The target is an HTH domain-containing protein from Lachnospira eligens.

Target sequence: MKYMQEENKGDKIGRVLQLYAKLSDGYVINKAEEAAYYGVTERSITRDIDDIRNFLDEDSERTGIVNNVVYDRMAKGYRLETLNKIRLQNSEVLALCKILLDIRAFTKNEMVSMLDKLITCCVPKVNQK

Starting binder: GVAKILINLFFTAIRFLKAFFEEEEDGEEDEEEEEDYERQFRRLAAKLPKKGNTDLAKAVTKIMENASDPEELAYGLIYAVLEYLQ

A model of the two together, with the target as the first chain:
Amino acid sequence: MKYMQEENKGDKIGRVLQLYAKLSDGYVINKAEEAAYYGVTERSITRDIDDIRNFLDEDSERTGIVNNVVYDRMAKGYRLETLNKIRLQNSEVLALCKILLDIRAFTKNEMVSMLDKLITCCVPKVNQK
Amino acid sequence: GVAKILINLFFTAIRFLKAFFEEEEDGEEDEEEEEDYERQFRRLAAKLPKKGNTDLAKAVTKIMENASDPEELAYGLIYAVLEYLQ
């Protein structure tokens, strides 16, 4: 078994913690911009994002809260998305999704609108008035 | 547990399908988005065998290996999760 010697670089640990803090505060992070800011490759930022995802998976095992880092196409960056703490109505979501997919009578624009509504029903919106 | 990984996989596939239709509508590709979805699917699929979902893990792996385009991949993953939950 090869043991990889892992150097404890404050840059990696501090960088991951700062990225997570930004995501937790609701910021969208851009991979190229963060790479330039921290003086690392974009691949390093990609690994940090995946490390945060793995942490969130393990954290959700303990808390019951489902968190995910998602790519935001409009912002061209990553943000944290939290599913509602209230239990999802699984049968309703599954039935709507099955009907949507099985009908196959929708245009591409209609599909985008309906899929967005499905996601929105399961992802709470903070500060919505 | 396993339910939370399934929820993540399900919604990730739905977001991927939405992104595919958005790309076809506006004609703009986003390579970073496509690469990120591939990483997300691989990461989530790898967690399924650890949680004792061998039949679903095999189905997901087969879909990821055999899908010829993004729409086929997304539909396949969504249906695999729906069928498992029934």

All structures and binding effects here are model predictions, so experiments might show something different.

What do Ile7Tyr/Glu38Lys do to the starting binder, the first baseline?

Prediction: The variant underperforms in silico. Binder Ile7, in helix 1, rests against target Leu88, while Glu38 has no steady partner. A bulkier, more polar tyrosine may fit poorly there, but the variant's placement is too uncertain to show new contacts.

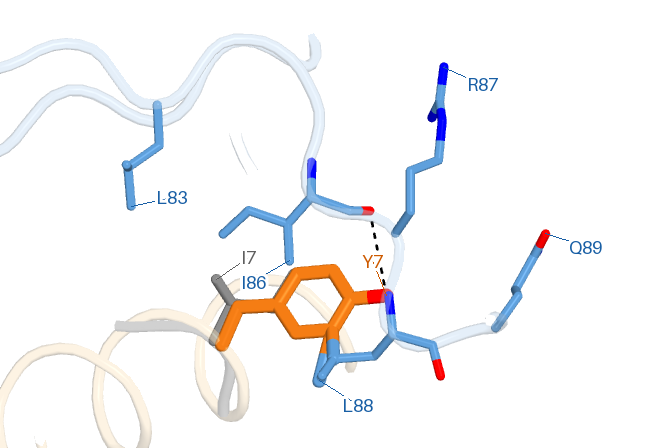
Ile7Tyr near target Leu83 and Leu88, with the old side chain gray, the new one orange and target residues blue. Throughout, dashed lines are the polar contacts of just the one model drawn; some don't hold up in repeat predictions, and the text doesn't count them.

How does Ile7Tyr/Glu23Gly compare with the baseline?

Prediction: The pair is computed to be unfavorable, with no reliable binding arrangement. Binder Glu23, in helix 1, only grazes target Arg73, so the recurring tyrosine is the likelier suspect.

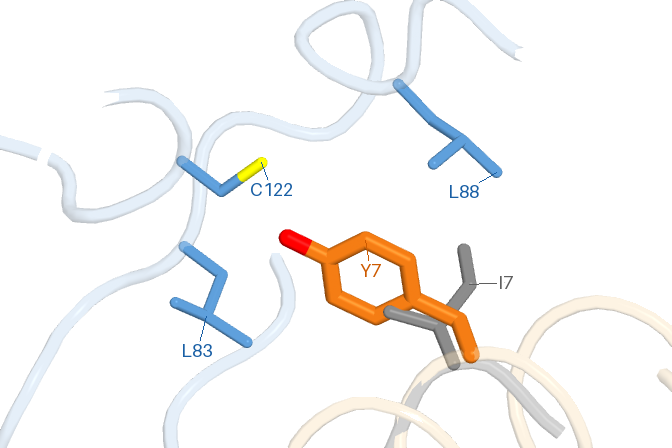
Ile7Tyr near target Leu83, Leu88 and Cys122.

What follows from Ile7Tyr/Ile14Leu/Glu23Gly?

Prediction: This variant also underperforms in silico. Binder Ile14 nestles among target Leu115, Leu118 and Ile119. Leucine keeps the hydrophobic character with different branching, but an uncertain pose and the accompanying changes obscure its effect.

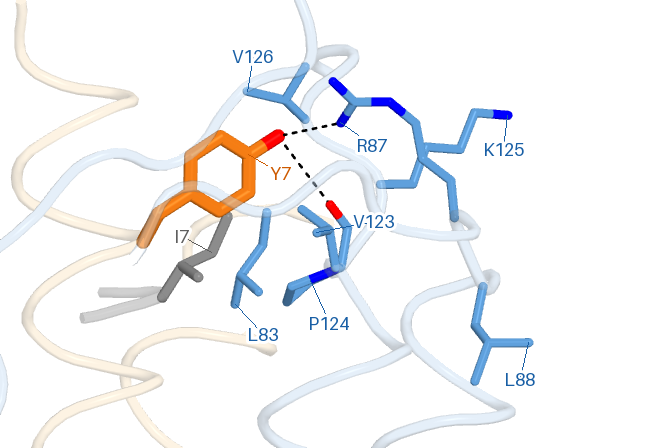
Ile7Tyr near target Leu83, Leu88 and Val123.

How does Gly1Arg/Glu25Phe/Lys47His fare?

Prediction: The computed effect is unfavorable, and the pose is unresolved. In the baseline, Gly1's backbone hydrogen-bonds to target Glu61, Glu25 touches target Asn109, and helix 2's Lys47 forms a salt bridge with target Asp57. Histidine, shorter and mostly neutral, would probably weaken that bridge.

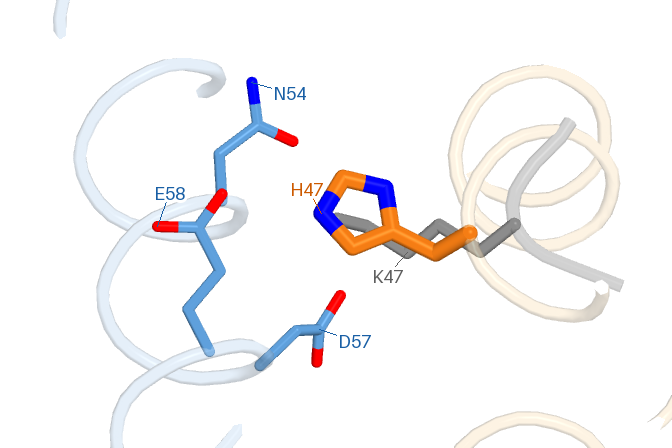
Lys47His near target Asn54, Asp57 and Glu58.

What is the effect of Glu24Leu/Arg43Ala/Tyr75Arg?

Prediction: The variant underperforms greatly in silico and cannot be placed reliably. Binder Glu24 pairs with target Lys108, Arg43 bonds to target Asn54 and Asp57, and helix 4's Tyr75 leans on target Leu101. Removing complementary charges while putting a charge beside leucine could both be costly.

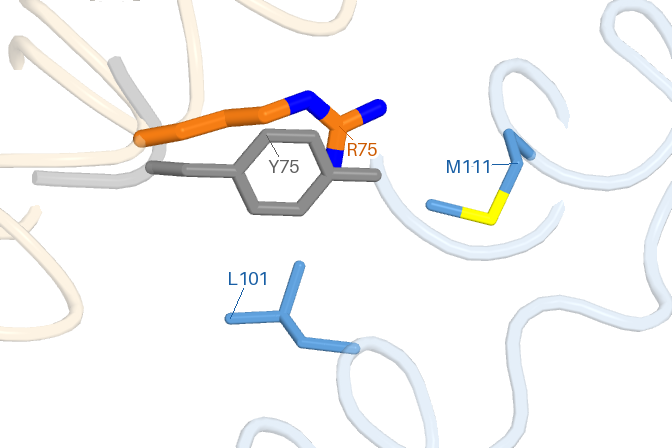
Tyr75Arg, overlaid on the baseline's pose, near target Leu101 and Met111.

Where does Asp36Ser/Arg39Val/Tyr79Arg leave the design?

Prediction: It underperforms the baseline in silico, without a clear pose. In helix 2, Asp36 and Arg39 form salt bridges with target Arg53 and Asp50, respectively, which serine and valine cannot do. Binder Tyr79 hydrogen-bonds to target Asp102; whether arginine could take over is unknown.

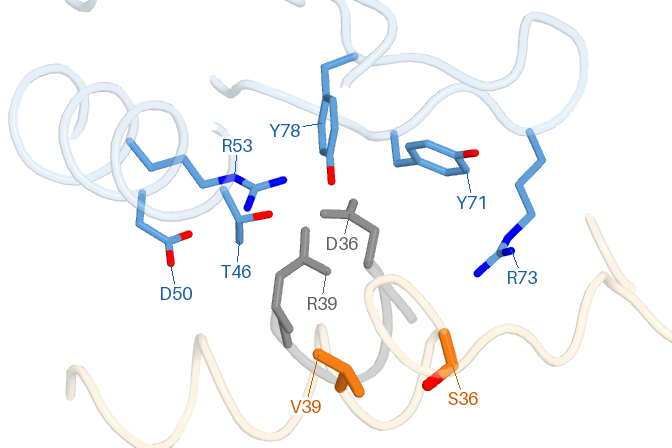
Arg39Val and Asp36Ser near target Asp50, Arg53 and Tyr78.

What happens with Lys4Leu/Lys18Phe/Glu24Asp?

Prediction: These helix 1 changes are computed to be strongly unfavorable, leaving the pose in doubt. Binder Lys4 lies along target Ser60, Gly64 and Val66. Binder Lys18 crosses target Val112 and Leu115 to pair with Asp116, a bridge phenylalanine cannot make. The shorter Asp24 may also struggle to reach target Lys108.

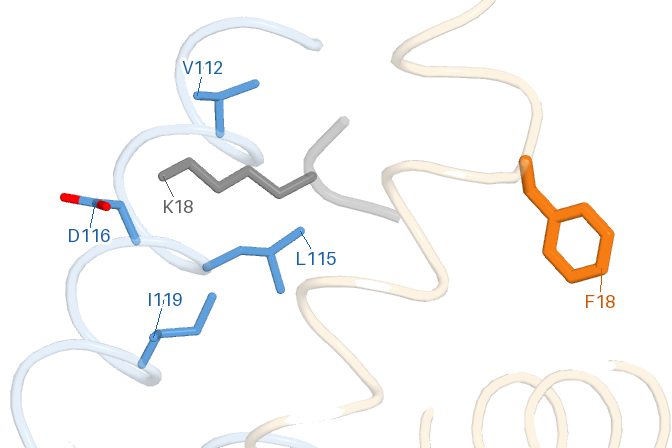
Lys18Phe, overlaid on the baseline's pose, near target Val112, Leu115 and Asp116.

How does the binder respond to Arg15Ile/Leu82Lys?

Prediction: It underperforms by a wide margin in silico, with no dependable pose. Binder Arg15, in helix 1, touches target Val70 and Ile119 and pairs with Glu81. Isoleucine gives up the charge but suits those nonpolar neighbors. Helix 4's Leu82 meets target Leu94, where a charged lysine is plausibly the greater problem.

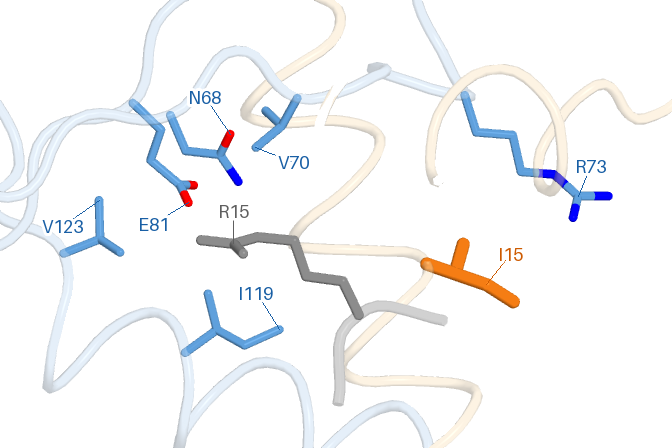
Arg15Ile, overlaid on the baseline's pose, near target Val70, Glu81 and Ile119.

What comes of Phe10His/Gln86Arg?

Prediction: The computed result is strongly unfavorable, and the new contacts are uncertain. Binder Phe10 covers target Val93 and Cys97, whereas the terminal Gln86 has no consistent contact. A polar histidine on this hydrophobic patch is the likelier cause.

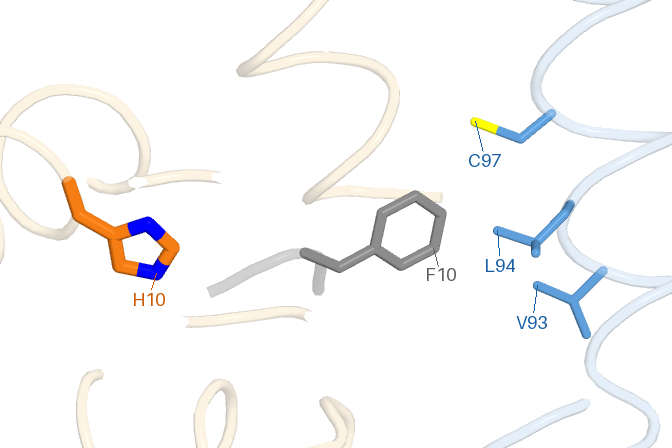
Phe10His, overlaid on the baseline's pose, near target Val93, Leu94 and Cys97.

How does Glu25Tyr/Asp30Val perform?

Prediction: It underperforms in silico and has no well-defined pose. Binder Asp30, in the loop after helix 1, bonds to target Tyr71 and Lys76 through a carboxylate that valine lacks. The effect of a large ring at position 25, beside target Asn109, cannot be separated from that loss.

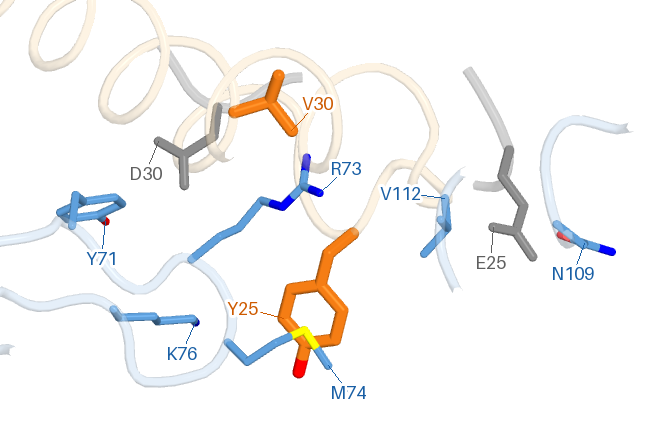
Asp30Val and Glu25Tyr near target Tyr71, Lys76 and Asn109.

What does Phe11Met/Glu32Val/Tyr75Leu do?

Prediction: The combination is computed to be highly unfavorable, and its placement is unreliable. Binder Phe11 sits against target Leu83 and Cys122, and the loop's Glu32 bonds to target Lys31 and Tyr78. Valine cannot make those bonds. Losing the rings at 11 and 75 may also loosen hydrophobic packing.

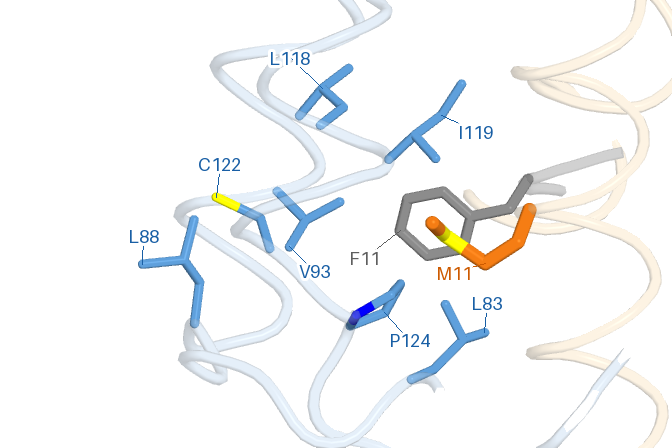
Phe11Met near target Leu83, Leu88 and Cys122.

What is the result of Glu25Gly/Leu82Ala?

Prediction: In silico, the variant underperforms, with no settled pose. Both changes strip away side-chain atoms, probably reducing contact with target Asn109 and Leu94. Glycine may also loosen the end of helix 1.

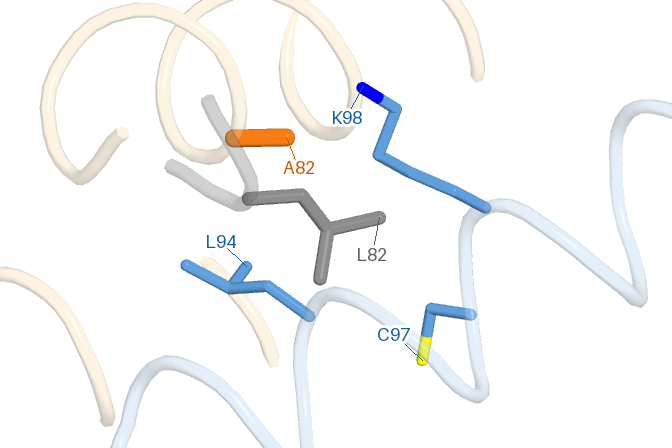
Leu82Ala near target Leu94, Cys97 and Lys98.

How does Glu32Met/Tyr79Ile measure up?

Prediction: The pair is computed to be unfavorable. Methionine cannot reproduce Glu32's bonds to target Lys31 and Tyr78, nor isoleucine Tyr79's bond to target Asp102. Without a trustworthy pose, it is unclear which loss matters.

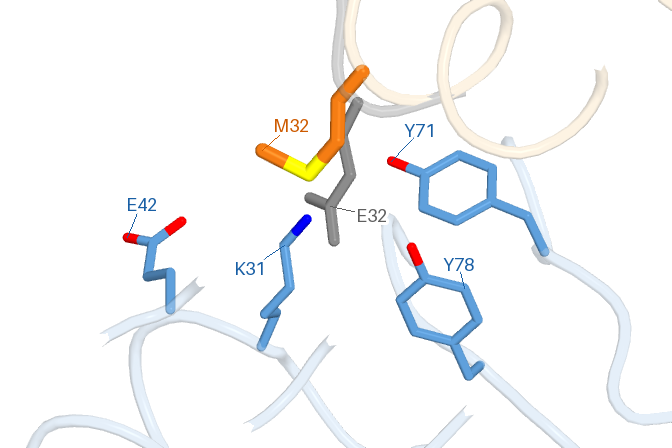
Glu32Met near target Lys31, Tyr71 and Tyr78.

What about Lys18Arg/Lys47Gln/Lys51Leu?

Prediction: This variant underperforms in silico, its position on the target uncertain. Arginine keeps the charge facing target Asp116, and binder Lys51 has no steady contact to lose. Neutral glutamine gives up the salt bridge to target Asp57, a plausible cost, as with histidine earlier.

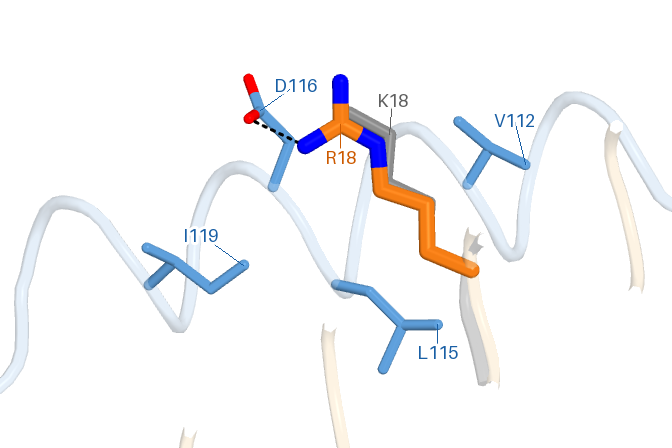
Lys18Arg near target Leu115, Asp116 and Ile119.

What follows from Arg15Met/Leu17Ala/Glu32Ser?

Prediction: The computed effect is unfavorable, and the pose is ambiguous. Binder Leu17 rests on target Leu115, which alanine may be too small to reach. The charges facing target Glu81 and Lys31 also disappear, with unknown effect.

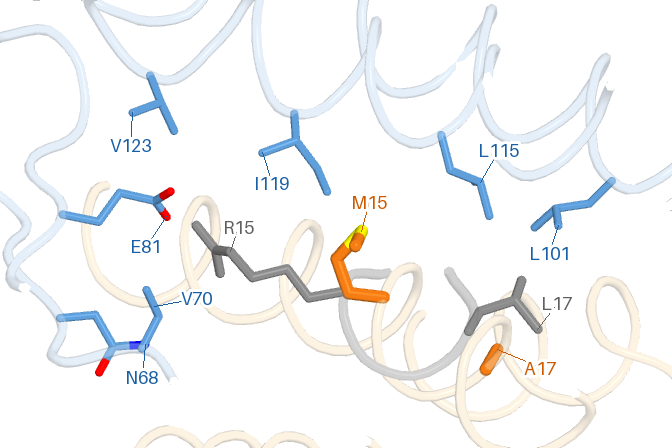
Arg15Met and Leu17Ala, overlaid on the baseline's pose, near target Val70, Glu81 and Leu115.

How does Glu23Gly/Glu25Leu/Leu82Val fare?

Prediction: It outperforms greatly in silico and becomes the baseline. Binder Gly23, like the glutamate, only skims target Arg73. Leu25 keeps contact with target Asn109 and adds Lys108, whose long hydrocarbon stem can suit a leucine. Val82 touches target Cys97 and Lys98 as well as Leu94, suggesting that a compact, branched side chain fits this surface well.

Elsewhere, binder Ile78 gains target Cys97 and Val2 gains target Gln89 and Asn90. The contacts of binder Gly1 with target Glu61 and binder Phe21 with target Leu115 are lost. No single change can take the credit.

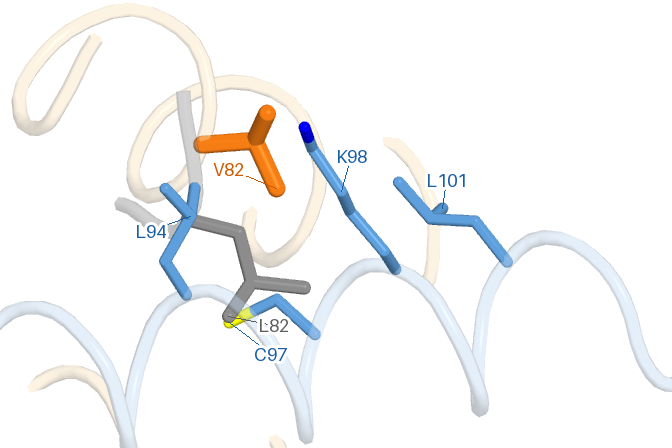
Leu82Val near target Leu94, Cys97 and Lys98.

What is the effect of Arg15Ile/Glu32Leu?

Prediction: The pair is computed to be favorable and is carried forward. Binder Ile15 keeps contact with target Val70 and Ile119, shedding both the bridge to Glu81 and a possible repulsion from target Arg79. Leu32 gives up the bonds to target Lys31 and Tyr78 and only brushes Tyr71, so its own contacts explain no gain.

Binder Gly1 and Lys4 now bond to target Glu61, and Asn8 meets target Val66. Val2's new contacts and Asp30's bridge to target Lys76 disappear. The return of Ile15 suggests that Lys82 caused the earlier setback, although the baseline differs.

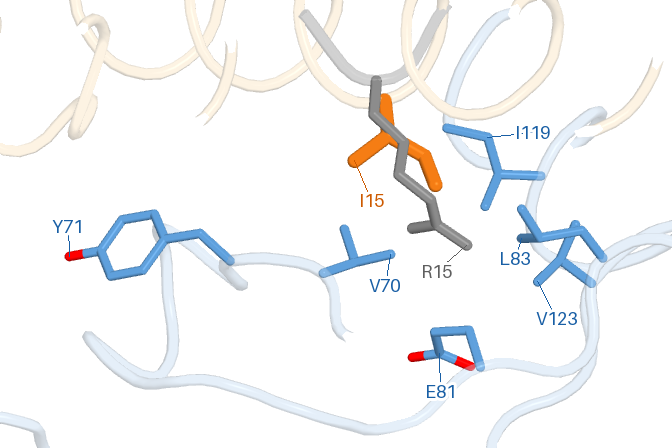
Arg15Ile near target Val70, Glu81 and Ile119.

What happens with Glu22Trp/Glu33Phe/Tyr75Phe?

Prediction: The variant underperforms severely in silico, and the baseline stays. The binder shifts on the target. Position 22 trades target Arg73, Met74 and Val112 for Ala95, the loop's Phe33 keeps target Tyr71 and adds Arg73, and position 75 moves from target Arg104 to Leu100, Ile103, Phe106 and Met114.

Despite some gains elsewhere, binder Phe10 loses target Leu96 and Cys97, and Phe11 loses target Leu88. The new rings may be pulling or pushing these hydrophobic anchors out of place.

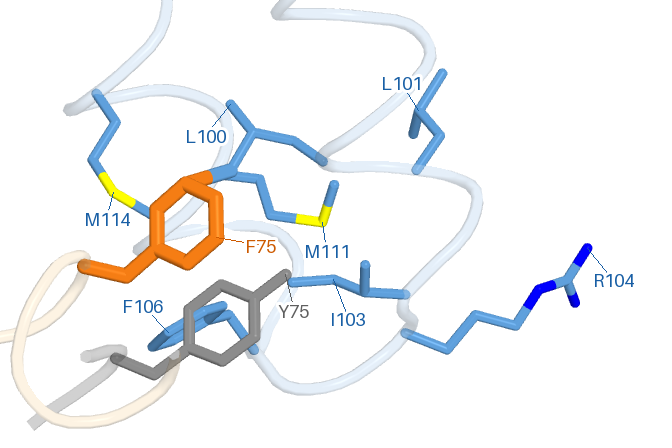
Tyr75Phe near target Leu100, Arg104 and Phe106.

The best design carries Arg15Ile/Glu23Gly/Glu25Leu/Glu32Leu/Leu82Val. It far outperforms the start in silico, and its interface is predicted with confidence.

Final binder: GVAKILINLFFTAIIFLKAFFEGELDGEEDELEEEDYERQFRRLAAKLPKKGNTDLAKAVTKIMENASDPEELAYGLIYAVVEYLQ

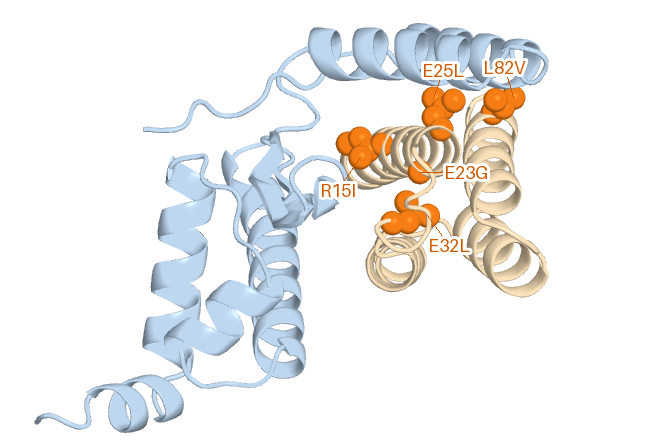
The whole final complex, with the target pale blue, the binder pale orange and the changed side chains as orange spheres.

The predictions favor a hydrophobic face on helix 1: isoleucine at 7, aromatic rings at 10 and 11, and aliphatic side chains at 14, 15 and 17. These cover target Val70, Leu83, Val93, Cys97, Leu115 and Ile119. Phe21 and Leu25 extend that face toward target Lys108, while helix 4 sets Ile78 and a compact Val82 against the surface around target Cys97.

Around this core, the predictions favor complementary charges: binder Lys18 with target Asp116, Glu24 with Lys108, Asp36 with Arg53, Arg39 with Asp50, and Arg43 and Lys47 with Asp57. The salt bridges at binder positions 15 and 32 appear dispensable.

They weigh against tyrosine at 7, histidine at 10, lysine or alanine at 82, loss of charge at 47, and the combined aromatic changes at 22, 33 and 75. Because every variant carries several changes, these preferences for individual positions remain inferences.